Designing a nanobody against a bacterial (2Fe-2S) ferredoxin domain-containing protein

Target sequence: MAPPLKAIGAEWQGAVLVCGKCTKKVGGGFGKKARTPLAKLLRKLLGLKKGRKAPLGIVETRCLGLCPKNAVAMIDARRPDQWLVVPKGADVAELAARIARVP

Starting nanobody: QVQLVESGGGSVQAGGSLRLSCAASGSTSSIKWMGWFRQAPGKEREGVAALLTGGGLTYYANSVKGRFTVSLDNAKNTVYLQMNSLKPEDTALYYCAATKRIRAYVREPEEYDYWGQGTQVTVSA

Predicted starting complex, target first:
């Protein structure tokens, strides 16, 4: 018989997916010197550690199939039908606030 | 130094509501997360709800989702826990906690550096 699936508990109340290829193409792209990856800056602003015990997961993915110029594609998995294109150098504090407001 | 003072505990019948308050004083500007914990007799302290002070991100234990709401009044440096549809199982000593750590696992008591003395909530059948 095939081995059963193993479930491991987690505390994520949602997930935010950030395109890693976009992040590399913009050289990080955010923060004071425009070199901080979006996912890293969002975790700092939202008070999040990595791992399954975080209240919200922020995951840097492979290419999402949307490759904007000078911007990073991201998805809030709580609203998966509305992708965001975040321009290099954008004000991430407002983006973080937007993410925090999603129920 | 941060001081936390809870209030609003009491006795209520099942199905009732209470609103807990946690007033923070001292060097509060660097507090990143505030949380509510509870401890029933003979049980371990458990995380109930938490709130990110700068962005409004909230967390709730599964046992209280849909019934409890955490909120923050920045002007008063006060965190609230609105508890609706209370059950006898919610009976516990409720603690407010705060951490200045930039990142935290919000259900883990060891992440929090500052604690209140607790306020008792008793829910009768």
């Amino acid at each position: 018989m095939a081995p059963p699936l193993k479930a491991i508990g987690a505390e994520w109340q949602g997930a935010v997916l950030v395109c890693g290829k976009c992040t590399k193409k913009v050289g990080g792209g955010f923060g004071k010197k425009a070199r901080t990856p979006l996912a890293k800056l969002l975790r700092k602003l939202l008070g999040l550690k990595k791992g399954r015990k975080a209240p919200l997961g922020i995951v840097e993915t492979r290419c999402l199939g949307l490759c904007p110029k000078n911007a990073v594609a991201m998805i809030d998995a709580r609203r998966p039908d509305q992708w965001l294109v975040v321009p290099k150098g954008a004000d991430v504090a407002e983006l973080a606030a937007r993410i925090a407001r999603v129920p | 130094q941060v001081q936390l003072v809870e209030s609003g505990g009491g006795s209520v019948q099942a199905g009732g509501s209470l609103r807990l308050s946690c007033a923070a004083s001292g060097s509060t500007s660097s507090i990143k997360w505030m949380g509510w914990f509870r401890q029933a007799p003979g049980k371990e302290r458990e995380g109930v709800a938490a709130l990110l002070t700068g962005g409004g991100l909230t967390y709730y234990a599964n046992s209280v989702k849909g019934r409890f709401t955490v909120s923050l009044d920045n002007a008063k440096n006060t965190v609230y826990l609105q508890m609706n549809s209370l059950k006898p199982e919610d009976t516990a000593l409720y603690y407010c906690a705060a951490t200045k750590r930039i990142r935290a696992y919000v259900r883990e008591p060891e992440e929090y550096d500052y604690w209140g003395q607790g306020t008792q909530v008793t829910v009768s059948a």

The site on the target combines a helical stretch, Arg43 to Leu46, with the lysine-rich loop that follows, Gly47 to Leu56. The target's Glu11, Gln13 and Ala100 complete it.

The nanobody, numbered sequentially along its chain, meets this site with all three CDRs. Its Trp33 in CDR1 hydrogen-bonds to the backbone of the target's Gly47, CDR2 reaches Leu46, Ala100, Gln13 and Pro55, and CDR3 runs along the basic loop and across to Glu11. All structures and binding outcomes here are computer predictions, not measurements.

Variant 1. Ile102Pro changes a CDR3 residue that only grazes the target's Lys44 and Gly47. With proline here, the binder is expected to bind more tightly. Pro102 just brushes Gly47, and the binder's Thr58 loses its backbone hydrogen bond to Gln13. The contacts do not explain the gain, though proline may stiffen the loop in a useful shape. This becomes the best design so far.

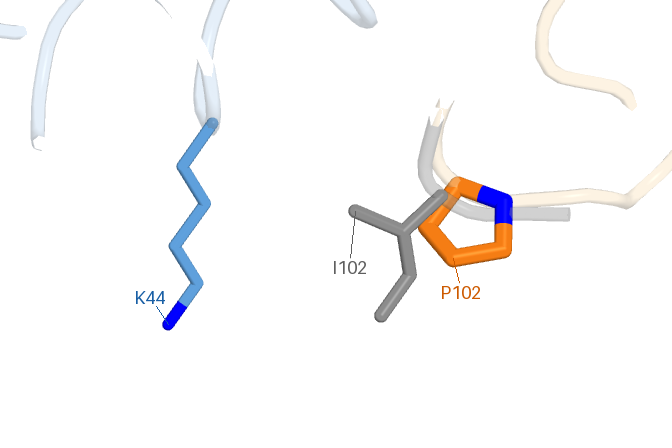
Ile102Pro near the target's Lys44, with the old side chain gray, the new one orange and target residues blue. Throughout, dashed lines are the polar contacts of just the one model drawn; the description keeps to bonds found in a majority of the models.

Variant 2. Arg103Thr shortens a CDR3 side chain that lies against the target's Lys44, Gly47 and Leu48. Predicted binding moves sharply downward. No reliable complex emerges, so there are no new contacts to read. Threonine is probably too short to cover the end of the helix, and Arg103 stays.

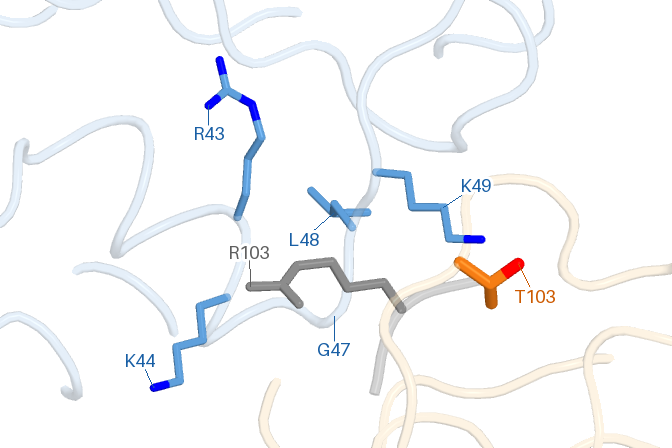
Arg103Thr with the target's Arg43, Lys44 and Gly47 to Lys49.

Variant 3. Gly56Asp adds an acidic side chain in CDR2, where glycine makes faint contact with the target's Ala100. The prediction is a loss. Asp56 rests against the target's Arg101, the binder's Leu57 gains a backbone hydrogen bond with Ala100, and its Lys32 reaches Gly47. More contacts need not mean a better design: the turn may depend on glycine's backbone freedom. The change is dropped.

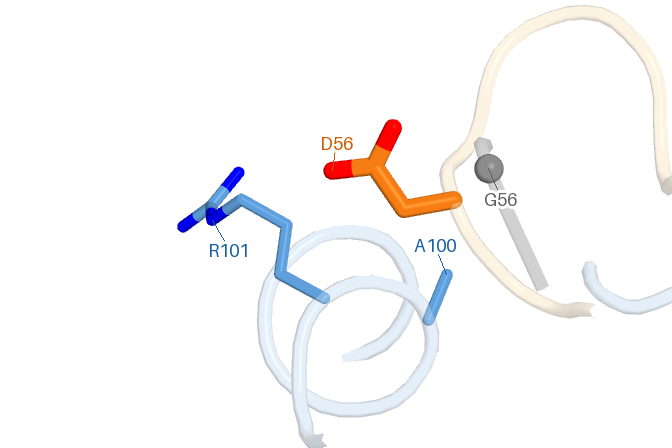
Gly56Asp with the target's Ala100 and Arg101.

Variant 4. Arg103Tyr puts an aromatic ring in place of the arginine lying along the target's Lys44, Gly47 and Leu48. The binder is expected to bind far less tightly, and its position on the target becomes uncertain. Bulk alone seems unable to replace a long, flexible, charged side chain, so arginine is kept.

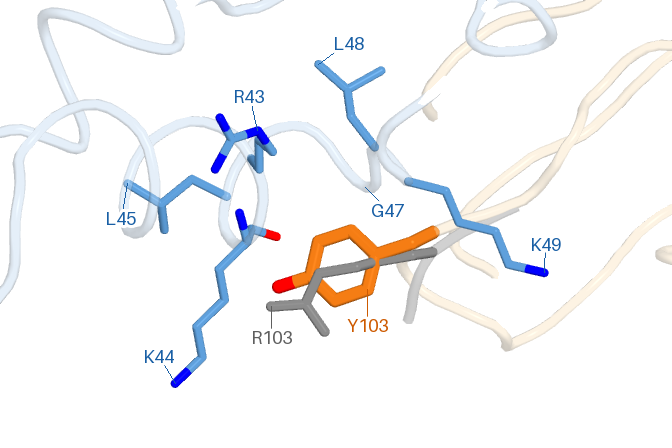
Arg103Tyr overlaid on the earlier pose, with the target's Arg43 to Leu45 and Gly47 to Lys49.

Variant 5. Gly55Ala adds a methyl group in CDR2, where glycine skims the target's Ala97 and Ala100. The predicted direction is upward. Ala55 lightly touches Leu46 and Ala100. A methyl suits these nonpolar neighbours and may steady the turn, although such light contact leaves the reason uncertain. The best design so far is now Gly55Ala/Ile102Pro.

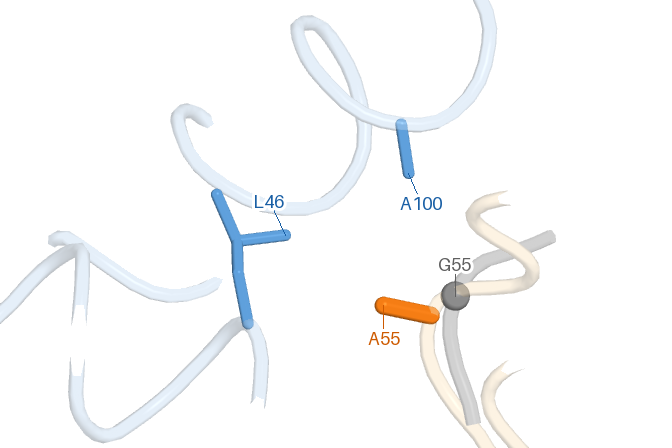
Gly55Ala with the target's Leu46 and Ala100.

Variant 6. Ala104Tyr enlarges a CDR3 residue whose backbone hydrogen-bonds to that of the target's Gly47. The computed result is a large loss, with no dependable binding geometry. Pairing two backbones brings the chains close together, which probably leaves no room for a ring. Ala104 stays.

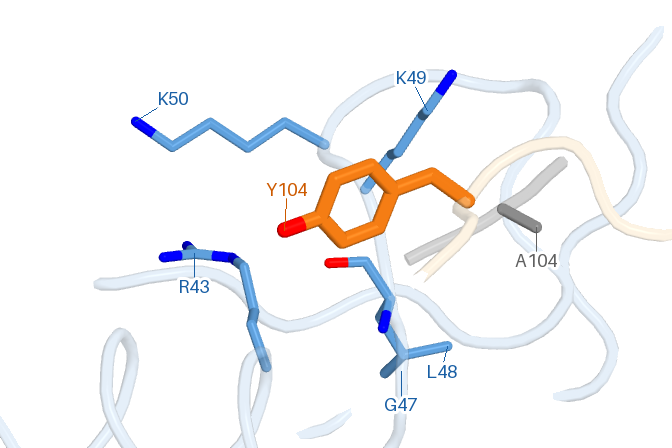
Ala104Tyr overlaid on the earlier pose, with the target's Arg43 and Gly47 to Lys50.

Variant 7. Arg103Pro replaces the side chain that covers the target's Lys44, Gly47 and Leu48. Much weaker binding is expected, and the complex cannot be modelled with confidence. Proline lacks arginine's reach and charge, and it may also distort the backbone leading into Ala104. The change is set aside.

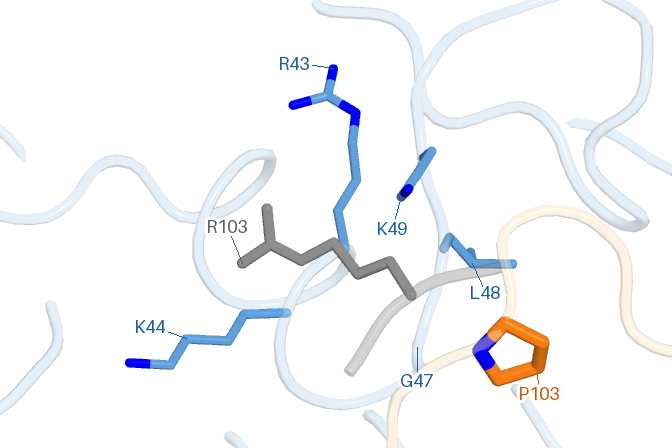
Arg103Pro with the target's Arg43, Lys44 and Gly47 to Lys49.

Variant 8. Ala104Asp places a negative charge on the residue whose backbone pairs with the target's Gly47. Predicted binding falls steeply, and no trustworthy pose remains. An acid might seem a good match for a lysine-rich loop, but a carboxylate in close quarters is likely to be crowded and costly to strip of water. Alanine is retained.

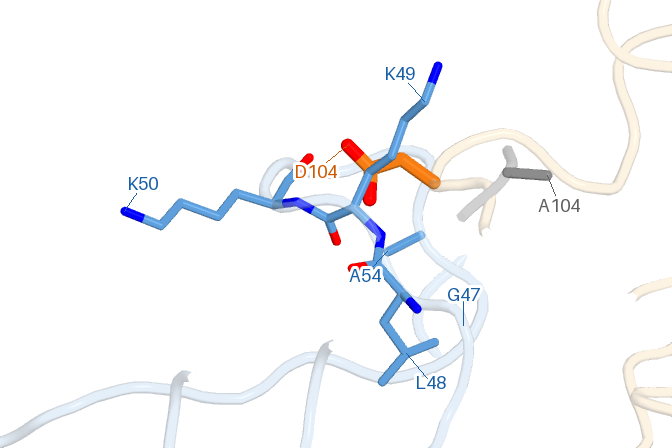
Ala104Asp overlaid on the earlier pose, with the target's Gly47 to Lys50 and Ala54.

Variant 9. Tyr105Lys replaces a CDR3 ring that sits against the target's Lys49, Lys53 and Ala54 and hydrogen-bonds to the backbone of Lys50. The prediction is a large loss. Lys105 still touches Lys49 and Lys53 but gives up Ala54 and the hydrogen bond. It also brings positive charge among the target's lysines, which probably adds repulsion. Tyr105 stays.

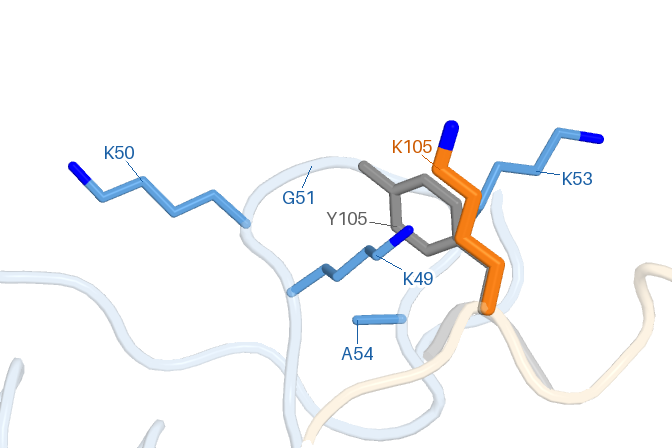
Tyr105Lys with the target's Lys49 to Gly51, Lys53 and Ala54.

Variant 10. Ala104Ser adds only a hydroxyl to the residue paired with the target's Gly47. The binder is expected to bind far less tightly. The backbone hydrogen bond survives, so the contacts offer no explanation. Taken with tyrosine and aspartate, serine suggests that this position needs to be both small and nonpolar. The change is dropped.

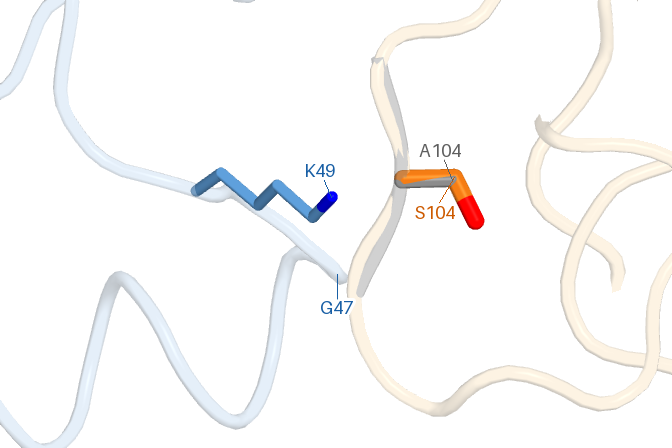
Ala104Ser with the target's Gly47 and Lys49.

Variant 11. Gly56Leu puts a large nonpolar side chain on the glycine that brushes the target's Ala100. Modelled binding moves strongly downward. Leu56 makes only the same faint contact, so the interface shows no clear cause. Since aspartate also fares poorly, the likelier explanation is a turn that needs glycine, and Gly56 is kept.

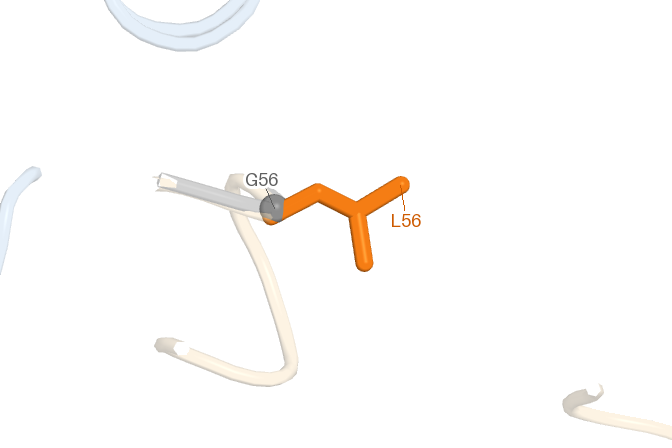
Close-up of Gly56Leu, with no target residue near enough to be drawn.

Variant 12. Arg103Leu offers a purely hydrophobic side chain where arginine meets the target's Lys44, Gly47 and Leu48. The computed outcome is a large loss, without a credible docked structure. Nonpolar contact alone appears insufficient. Arginine's length may matter, as may its positive charge near the helix's C-terminal end, where backbone carbonyls are exposed. Arg103 remains.

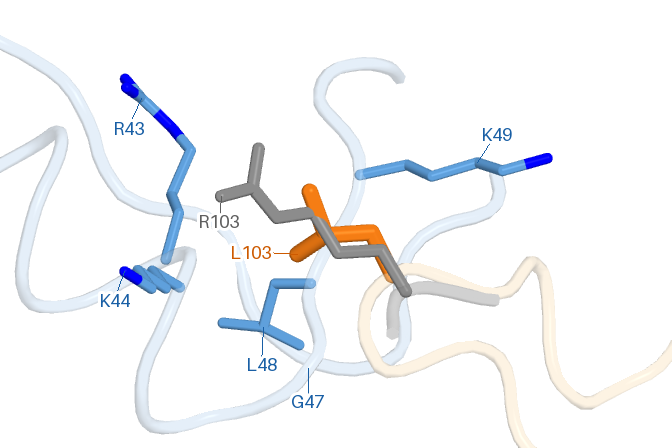
Arg103Leu overlaid on the earlier pose, with the target's Arg43, Lys44 and Gly47 to Lys49.

Variant 13. Arg107Tyr replaces a CDR3 residue that lies against the target's Glu11 and forms a salt bridge with it. Weaker binding is expected. Tyr107 instead hydrogen-bonds to Gln13 and touches Pro55. The binder's Trp33 still meets Gly47 but loses its hydrogen bond there and its contact with Pro55, while Leu57 and Tyr59 take over from Leu52 at the target's Leu46. The new arrangement apparently fails to repay the lost charge pair, and it is not carried forward.

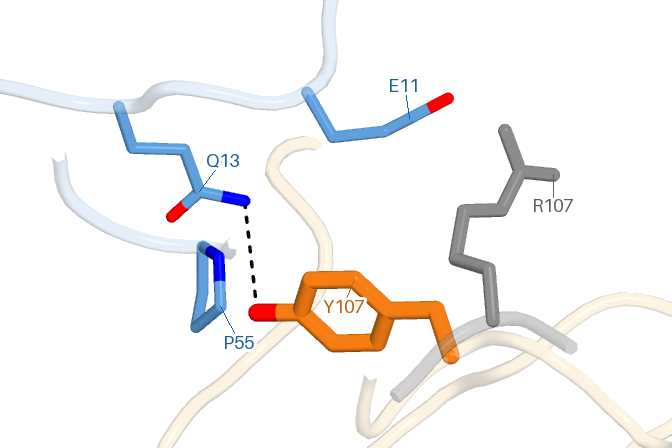
Arg107Tyr with the target's Glu11, Gln13 and Pro55.

Variant 14. Val106Ala trims a CDR3 side chain that rests on the target's Pro55. The predicted direction is downward. Ala106 hardly reaches the proline, and the binder's Arg107 sits less closely against Glu11. The binder's Tyr59 gains a hydrogen bond to the Glu11 backbone and its Glu108 gains contact with Lys53, but these seem not to offset the lost hydrophobic fit. Valine stays.

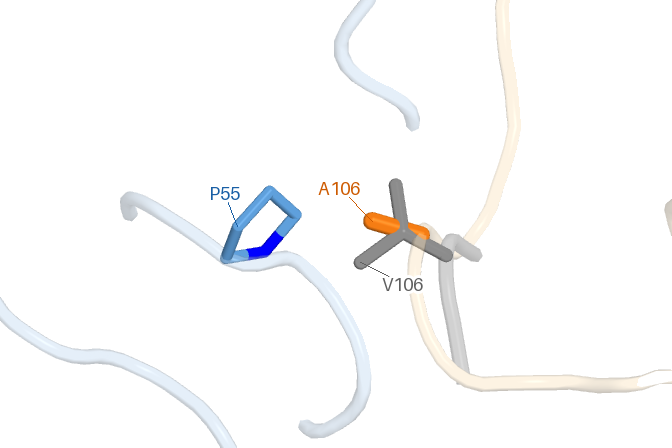
Val106Ala with the target's Pro55.

Variant 15. Arg107Lys exchanges one basic residue for another at the salt bridge with the target's Glu11. The prediction is essentially no change. Lys107 keeps both the contact and the bridge, although the binder's Glu108 loses its own bridge to Lys53. Compared with tyrosine, this suggests that positive charge is what counts at 107. With nothing gained, arginine is retained.

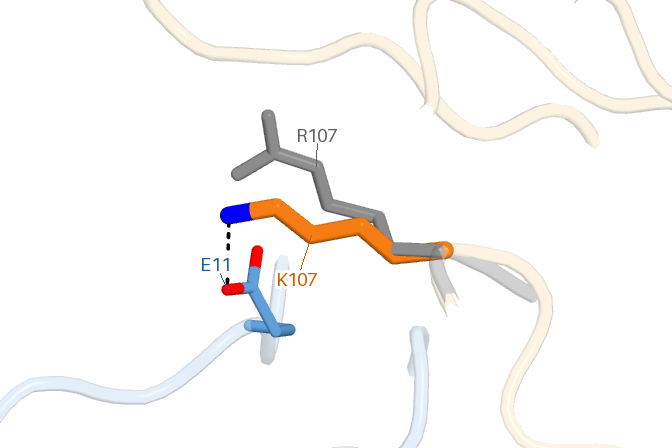
Arg107Lys with the target's Glu11.

Variant 16. Tyr105Leu puts an aliphatic side chain where the ring meets the target's Lys49, Lys53 and Ala54 and bonds to the Lys50 backbone. The binder is expected to bind less tightly. Leu105 keeps Lys49 and Lys53 but loses Ala54 and the hydrogen bond. Lysine loses the same contacts and fares worse, which fits an added penalty for positive charge. Tyrosine is kept.

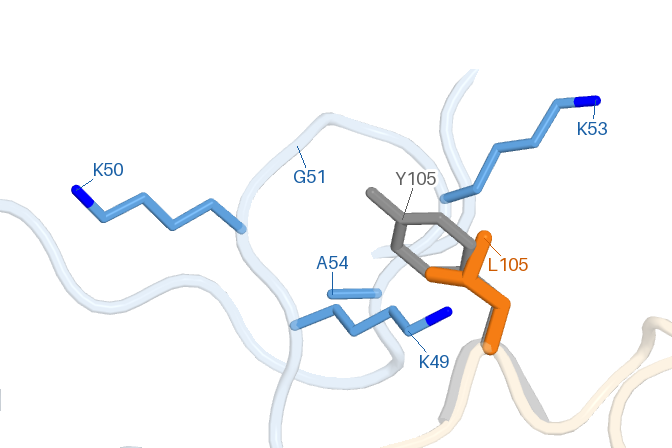
Tyr105Leu with the target's Lys49 to Gly51, Lys53 and Ala54.

Variant 17. Arg103Tyr returns, now alongside Ala55, again replacing the arginine against the target's Lys44, Gly47 and Leu48. Predicted binding drops sharply, and the placement is again unreliable. The CDR2 change does not appear to relax the need for arginine, so this variant is set aside.

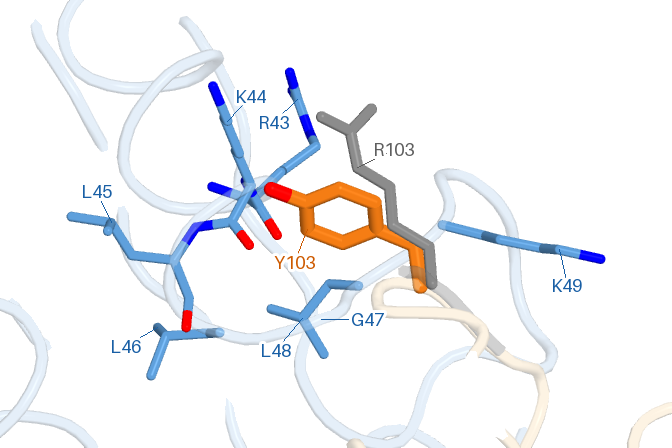
Arg103Tyr overlaid on the earlier pose, with the target's Arg43 to Lys49.

The best design overall is Gly55Ala/Ile102Pro. It is predicted to bind far better than the starting nanobody, with moderate confidence in the modelled interface.

Final sequence: QVQLVESGGGSVQAGGSLRLSCAASGSTSSIKWMGWFRQAPGKEREGVAALLTGAGLTYYANSVKGRFTVSLDNAKNTVYLQMNSLKPEDTALYYCAATKRPRAYVREPEEYDYWGQGTQVTVSA

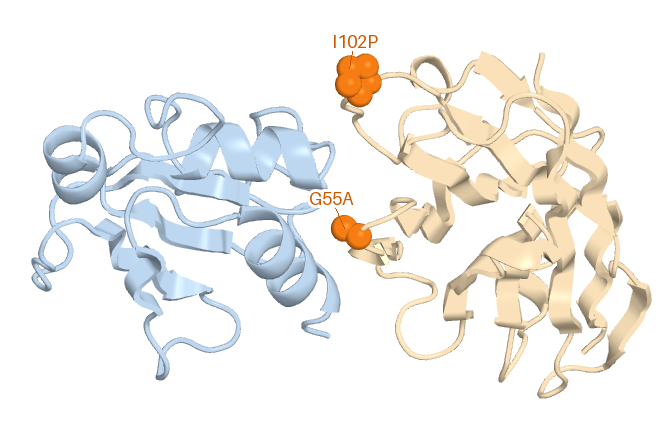
The final complex, with the target pale blue, the binder pale orange and the changed side chains as orange spheres.

What does this target want? The predictions favor a binder whose CDR3 residues 103 to 107 carry the interface. They call for arginine at 103 against the helix end, alanine at 104 where the backbone pairs with Gly47, tyrosine at 105 among the lysines, valine at 106 on Pro55, and arginine or lysine at 107 facing Glu11. The binder's Trp33, Leu52, Leu57, Tyr59 and Tyr60 add modelled contacts, and Glu108 and Glu111 pair with the target's Lys53 and Lys49, but none of these is varied.

At the edges of the interface, the predictions favor proline at 102, alanine at 55 and glycine at 56. They argue against replacing Arg103, adding bulk or polarity at 104, losing the ring or adding positive charge at 105, shrinking 106, and removing the charge at 107.